Interviewer: A tryptophan sits in a loop at the very end of our target, a DUF3024 domain-containing protein from Desulfuromonadia. The binder is a nanobody, numbered sequentially along its chain.

Target: MALPELVKRSVETKLQRYCEQKVPSDVPLRILYTLRGNSVTIIESRPHYCENDRWVEVPVAQFRFSPEQRLWSLYWADRNLRWHPYEGLDPDPKIETLLQEIDRDPTCIFWG

Starting nanobody: EVQLVESGGGLVQAGGSLRLSCVASGIDYRSYAMAWYRQPPGNERDWVATILRDFTYYADSVKGRFTVSRDNAKNTLYLQMNSLEPEDTATYYCWDFKYNIWGQGTLVTVSS

The predicted pose of the binder on its target:
């Protein structure tokens, strides 16, 4: 299931700005996103600890959109990359609400 | 609410050593990634070193001379600077990813 085109364009603009503003320039850490179907995945990208010219990507959070409800739900990944509903935030119509929650990270579940 | 305070700067002869500290204040503070930056007089701020969980990364200009470390029990980030050169003269700042905040800096002056 894909996002409606206008929602997709709005979401991509917001996510690109979020990722670009998340870290200062030159720090060897990038925050990226992918969009597949109705799901946005926030990704930590950093150099491999042994081979600094190799970068690794680790999923941090996932936002899932319900077209029927027009709400975004927040998910977290366990060590086995299995996604679980985040219980600290109800589904919300604005993706910005989910972005703010992962920034605050009140339970330390996203960034550790 | 969360603040970063750098200390340990001062005047040192070339070839000498200094240890900088950055104390993060806040109840139940837990950092994900922290970094040292430096701003030489009249120049832009440059990245120096990053600690991300247990991984460390260094700018080429300091690799082998500087060591970044962290004591999570004390909420303190350290920068051990050895074999200092006049080019290391700068105000050193710490940065925290989770709160996206900077300290006010500590001045390091390396004389010939």

What surrounds that tryptophan?

Designer: It is the target's W111, and it shares the site with a loop from V23 to L29 and a strand carrying E44, R46 and P47. Nothing here has been made or tested: all structures and binding effects are predictions.

Interviewer: The first trial is K98G, in the binder's CDR3. Is it predicted to improve on the baseline, our starting design?

Designer: No, it is a step backward. K98 rests against the target's D105, while glycine only grazes K22 and D103. Losing the side chain probably costs packing and may make the loop floppier. We keep lysine.

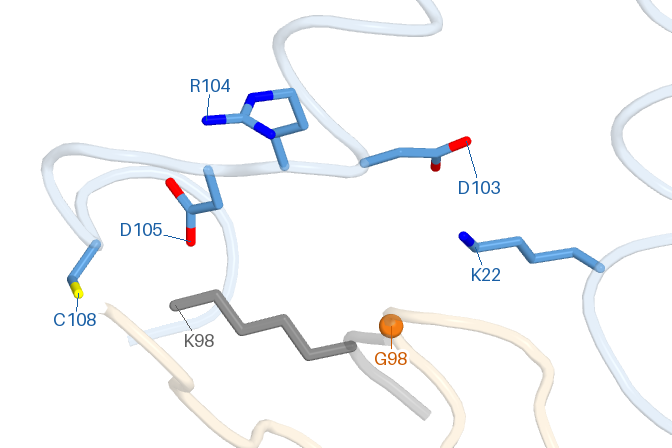
K98G near target K22, D103 and D105, with the old side chain gray, the new one orange and target residues blue. In every panel, a dashed line is a polar contact in that particular model; the description keeps to bonds found in a majority of the models.

Interviewer: Does F55D+Y57R, in CDR2, enhance predicted binding?

Designer: No, it diminishes it. F55 lies against the target's R46 and Y49, where aspartate finds no lasting contact. R57 still touches target P28 and P47 but lacks tyrosine's hydrogen bond to the P47 backbone. The binder's R53 also loses its salt bridge to target E44. We drop the pair, unable to divide the blame.

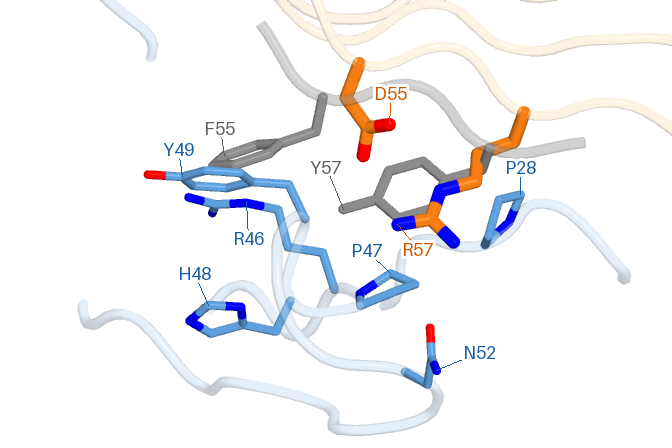
F55D+Y57R with target P28, R46, P47 and Y49.

Interviewer: What is the predicted verdict on R53S, also in CDR2: help, hindrance or neither?

Designer: A hindrance. Arginine pairs with the target's E44, despite sitting near the positive R46. Serine makes no stable contact, which suggests that the attraction outweighs the repulsion. Arginine stays.

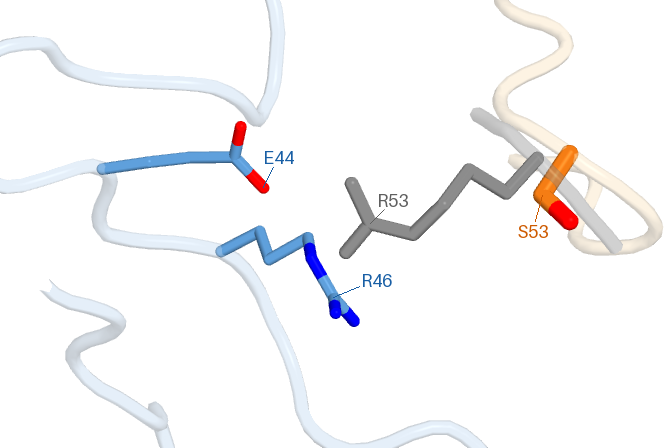
R53S with target E44 and R46.

Interviewer: With L52I next door, is modelled binding tightened or loosened?

Designer: Tightened, by the look of it. Both side chains touch the target's L29 and R46, and the binder's K98 gains a salt bridge to target D105. Isoleucine branches closer to the backbone and may fit more snugly, though the local contacts don't show why. L52I enters the baseline.

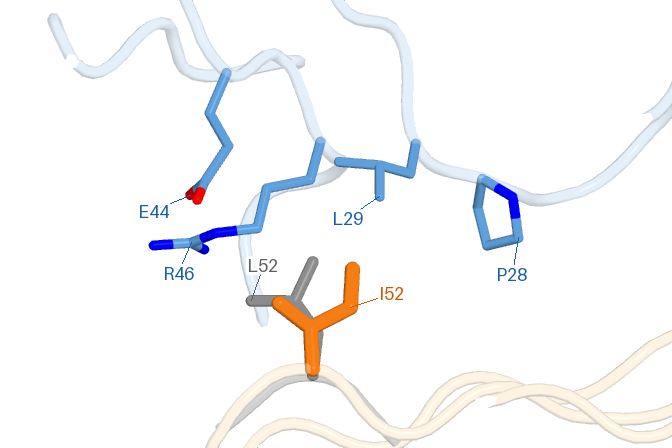
L52I with target L29 and R46.

Interviewer: Is Y32Q+Y57V expected to bind worse than the baseline?

Designer: Yes, far worse. Y32, in CDR1, hydrogen-bonds to the target's E44 and leans on W111, while Y57 covers target P28 and P47. With both rings gone, the binder has no reliable predicted placement, so I can't describe new contacts or single out either edit. Both are discarded.

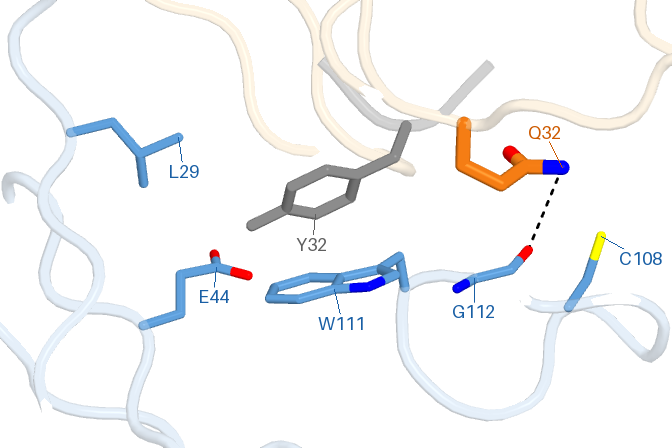
Y32Q, from Y32Q+Y57V, with target L29, E44 and W111.

Interviewer: Would A33V, in CDR1, be a predicted improvement?

Designer: No, a large step backward. Alanine just brushes the target's L29, and valine presses against it. Meanwhile, contact with target V27 passes from the binder's W47 to its Y37. I suspect there is too little room for valine, so the extra contact disturbs the fit. Alanine remains.

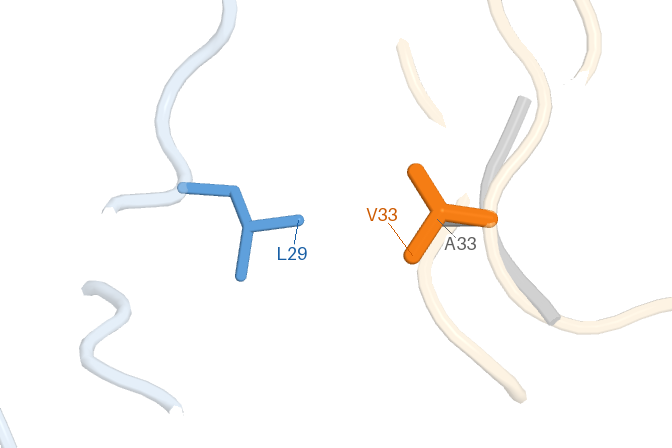
A33V with target L29.

Interviewer: Is computed binding enhanced by T50M+N100Q?

Designer: Yes, enhanced. In CDR2, threonine touches the target's V27 and P28, and the longer, nonpolar methionine reaches L29 too. In CDR3, asparagine hardly meets target Q21, whereas glutamine lies against K22 and hydrogen-bonds to its backbone. Either edit could be responsible, and both join the baseline. The gain comes even though the binder's K98 lets go of target D105.

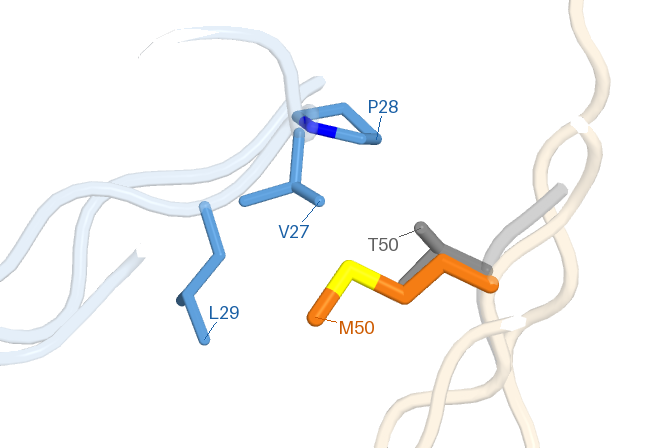
T50M, from T50M+N100Q, with target V27, P28 and L29.

Interviewer: Is Y32L a predicted help, a hindrance or neither?

Designer: Neither, really. Tyrosine now contacts the target's L29, E44 and W111. Leucine gives up L29 and the hydrogen bond to E44 but still sits against E44 and W111. Nonpolar bulk seems to do much of the job here. With nothing gained, we keep tyrosine.

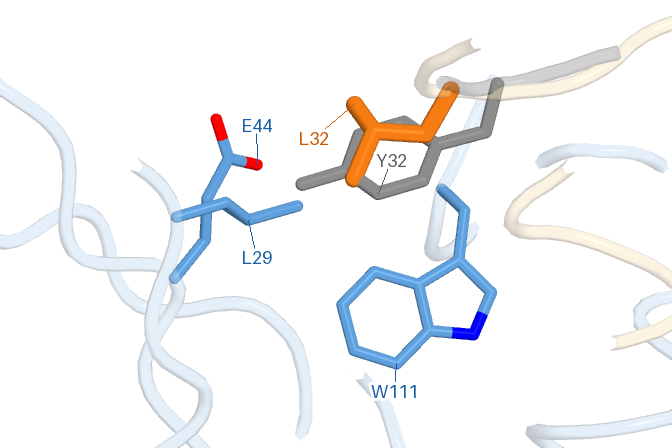
Y32L with target L29, E44 and W111.

Interviewer: And does Y32T tighten or loosen the modelled binding?

Designer: It appears to loosen it. Threonine touches the target's W111 and hydrogen-bonds to its backbone, but leaves L29 and E44. It is probably too small to fill the space as tyrosine or leucine does, and the new bond doesn't compensate. The baseline stands.

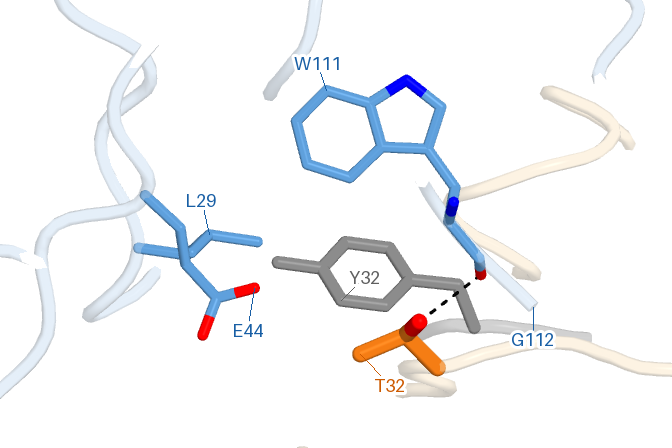
Y32T with target L29, E44 and W111.

Interviewer: Is R30K+F97L predicted to be worse than the baseline?

Designer: Yes, it is worse. In CDR1, lysine touches the target's C108 just as arginine does. In CDR3, F97 nestles among target K22, V23, L29, I31 and W111, of which leucine keeps only W111. That underfilled, mostly hydrophobic patch is the likelier cause, though this trial doesn't separate the edits. Neither is kept.

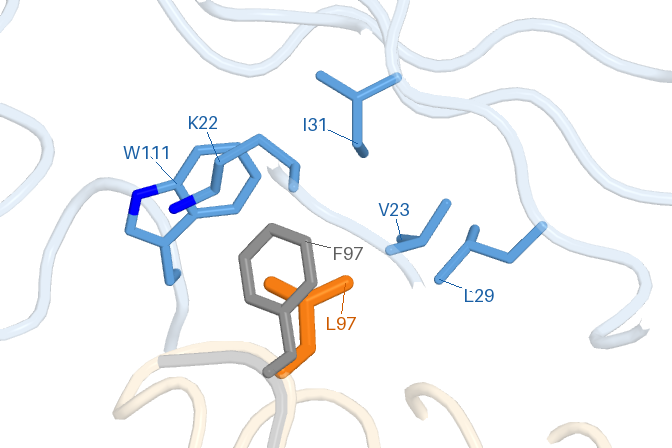
F97L, from R30K+F97L, with target K22, V23, L29, I31 and W111.

Interviewer: Does R30V improve on the baseline in the predictions?

Designer: No, they are roughly equal. Valine keeps arginine's contact with the target's C108, so neither length nor charge looks important here. R30 stays.

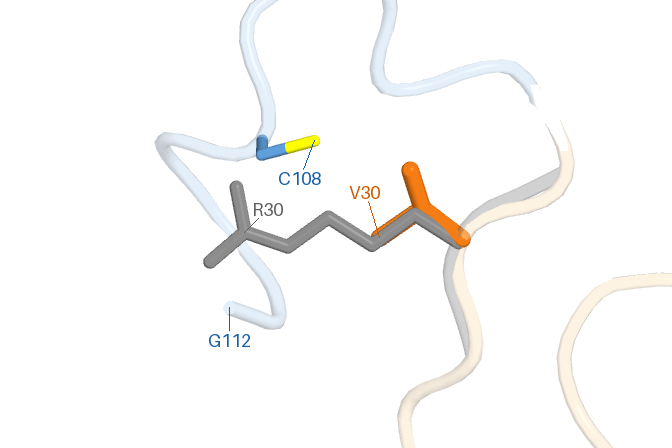
R30V with target C108 and G112.

Interviewer: Does F55W enhance expected binding?

Designer: No, it is essentially unaltered. Tryptophan lies against the target's R46 and Y49, as phenylalanine does, and the larger ring finds no new partner. We leave it out.

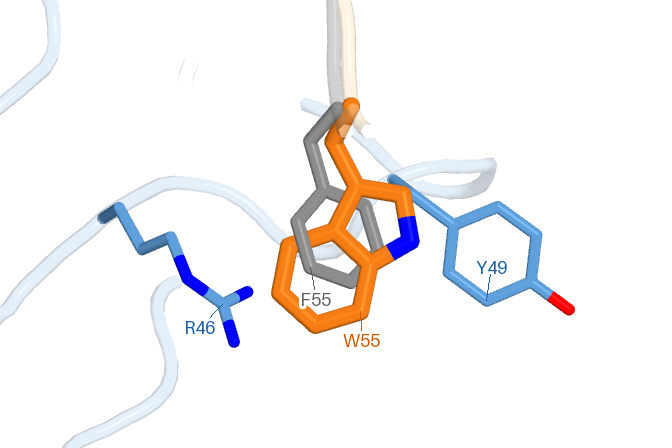
F55W with target R46 and Y49.

Interviewer: What do the predictions make of F55L: help, hindrance or neither?

Designer: A help. Leucine also meets the target's R46 and Y49, so the contacts alone don't explain the gain. An aromatic ring is evidently unnecessary, and a compact nonpolar group may settle there more easily. F55L goes into the baseline.

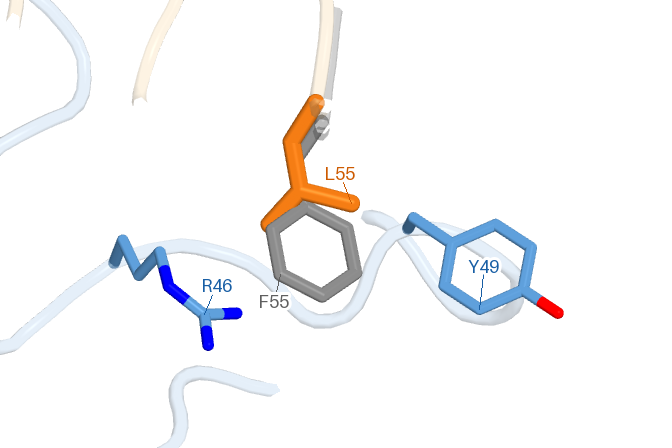
F55L with target R46 and Y49.

Interviewer: With R53V, is predicted binding tighter or looser?

Designer: Looser, it seems. Arginine by now has both its salt bridge to the target's E44 and a hydrogen bond to the backbone of W111. Valine holds on to nothing. Like serine, it presumably lacks the reach and charge for this spot, so we keep arginine.

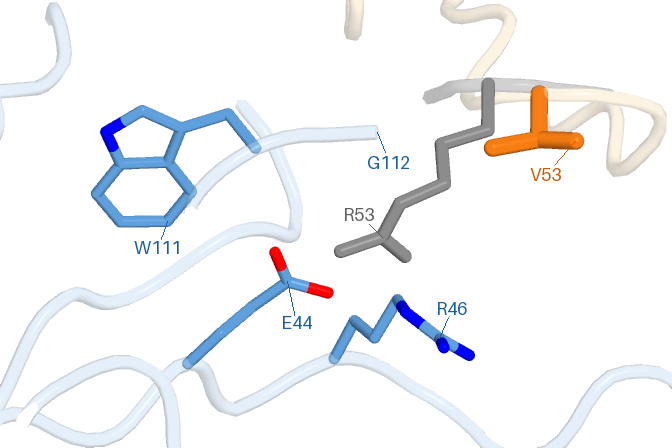
R53V with target E44, R46 and W111.

Interviewer: Is Y32D computed to bind worse than the baseline?

Designer: Yes, much worse. The aspartate residue touches the target's W111 and G112 and makes a backbone-to-backbone hydrogen bond with W111, but tyrosine's contacts with L29 and E44 vanish. The binder's Y37 also loses target D26 and V27. Aspartate is small like threonine, and its negative charge near E44 probably adds to the cost. Tyrosine stays.

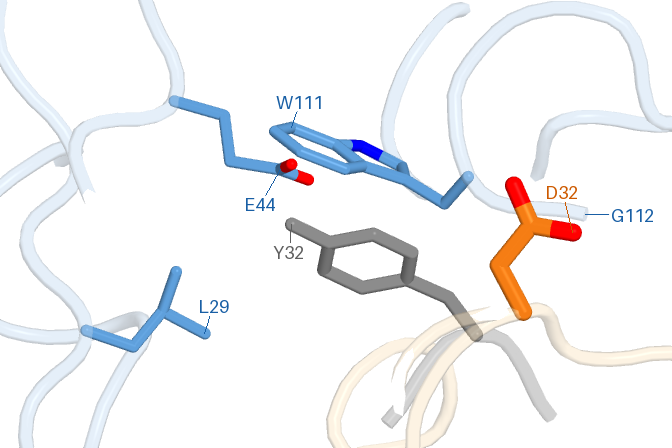
Y32D with target L29, E44, W111 and G112.

Interviewer: Is F97E predicted to be an improvement?

Designer: No, a major step backward. Glutamate forms a salt bridge with the target's K22, but abandons V23, L29, I31 and W111 and comes close to the negative D103. An ion pair is apparently a poor trade for covering that hydrophobic surface. We keep phenylalanine.

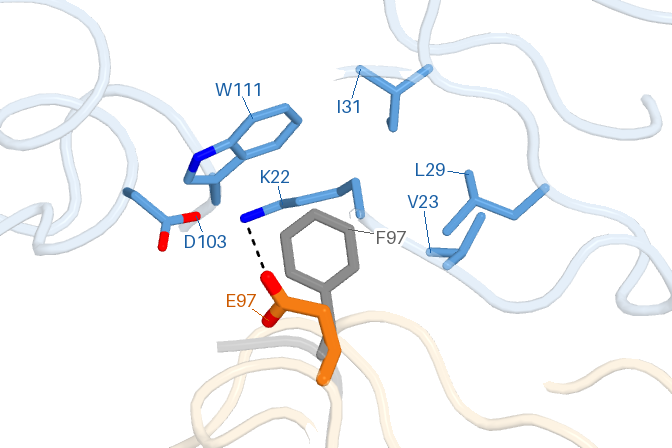
F97E with target K22, V23, L29, I31, D103 and W111.

Interviewer: Which design is best overall?

Designer: The one carrying L52I, T50M+N100Q and F55L. It is predicted to bind far better than the start, with a confidently modelled interface.

Final nanobody: EVQLVESGGGLVQAGGSLRLSCVASGIDYRSYAMAWYRQPPGNERDWVAMIIRDLTYYADSVKGRFTVSRDNAKNTLYLQMNSLEPEDTATYYCWDFKYQIWGQGTLVTVSS

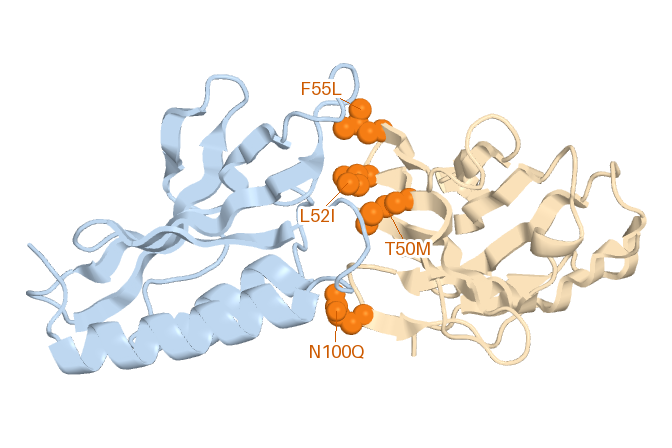
The final complex, with the target pale blue, the binder pale orange and side chains that differ from the start as orange spheres.

Interviewer: So what does this target want from a binder?

Designer: The predictions favor broad nonpolar coverage with well-placed polar contacts. On the binder, that means phenylalanine at 97 against target V23, L29, I31 and W111, tyrosine or leucine at 32 beside W111, and arginine at 53 to reach E44. Isoleucine at 52 and leucine at 55 suit the surface around target R46. Methionine at 50 and glutamine at 100 are favored as a pair, and lysine is preferred to glycine at 98. Position 30 looks tolerant.

The binder's Y37, W47, Y57, W95 and W102 line the target's stretch from V23 to P28, although none is edited alone, so their individual worth is unknown.

The predictions argue against small polar or acidic residues at 32, an acid at 97, short neutral residues at 53, and enlarging alanine 33 to valine. Above all, they disfavor giving up hydrophobic packing for a new hydrogen bond or salt bridge.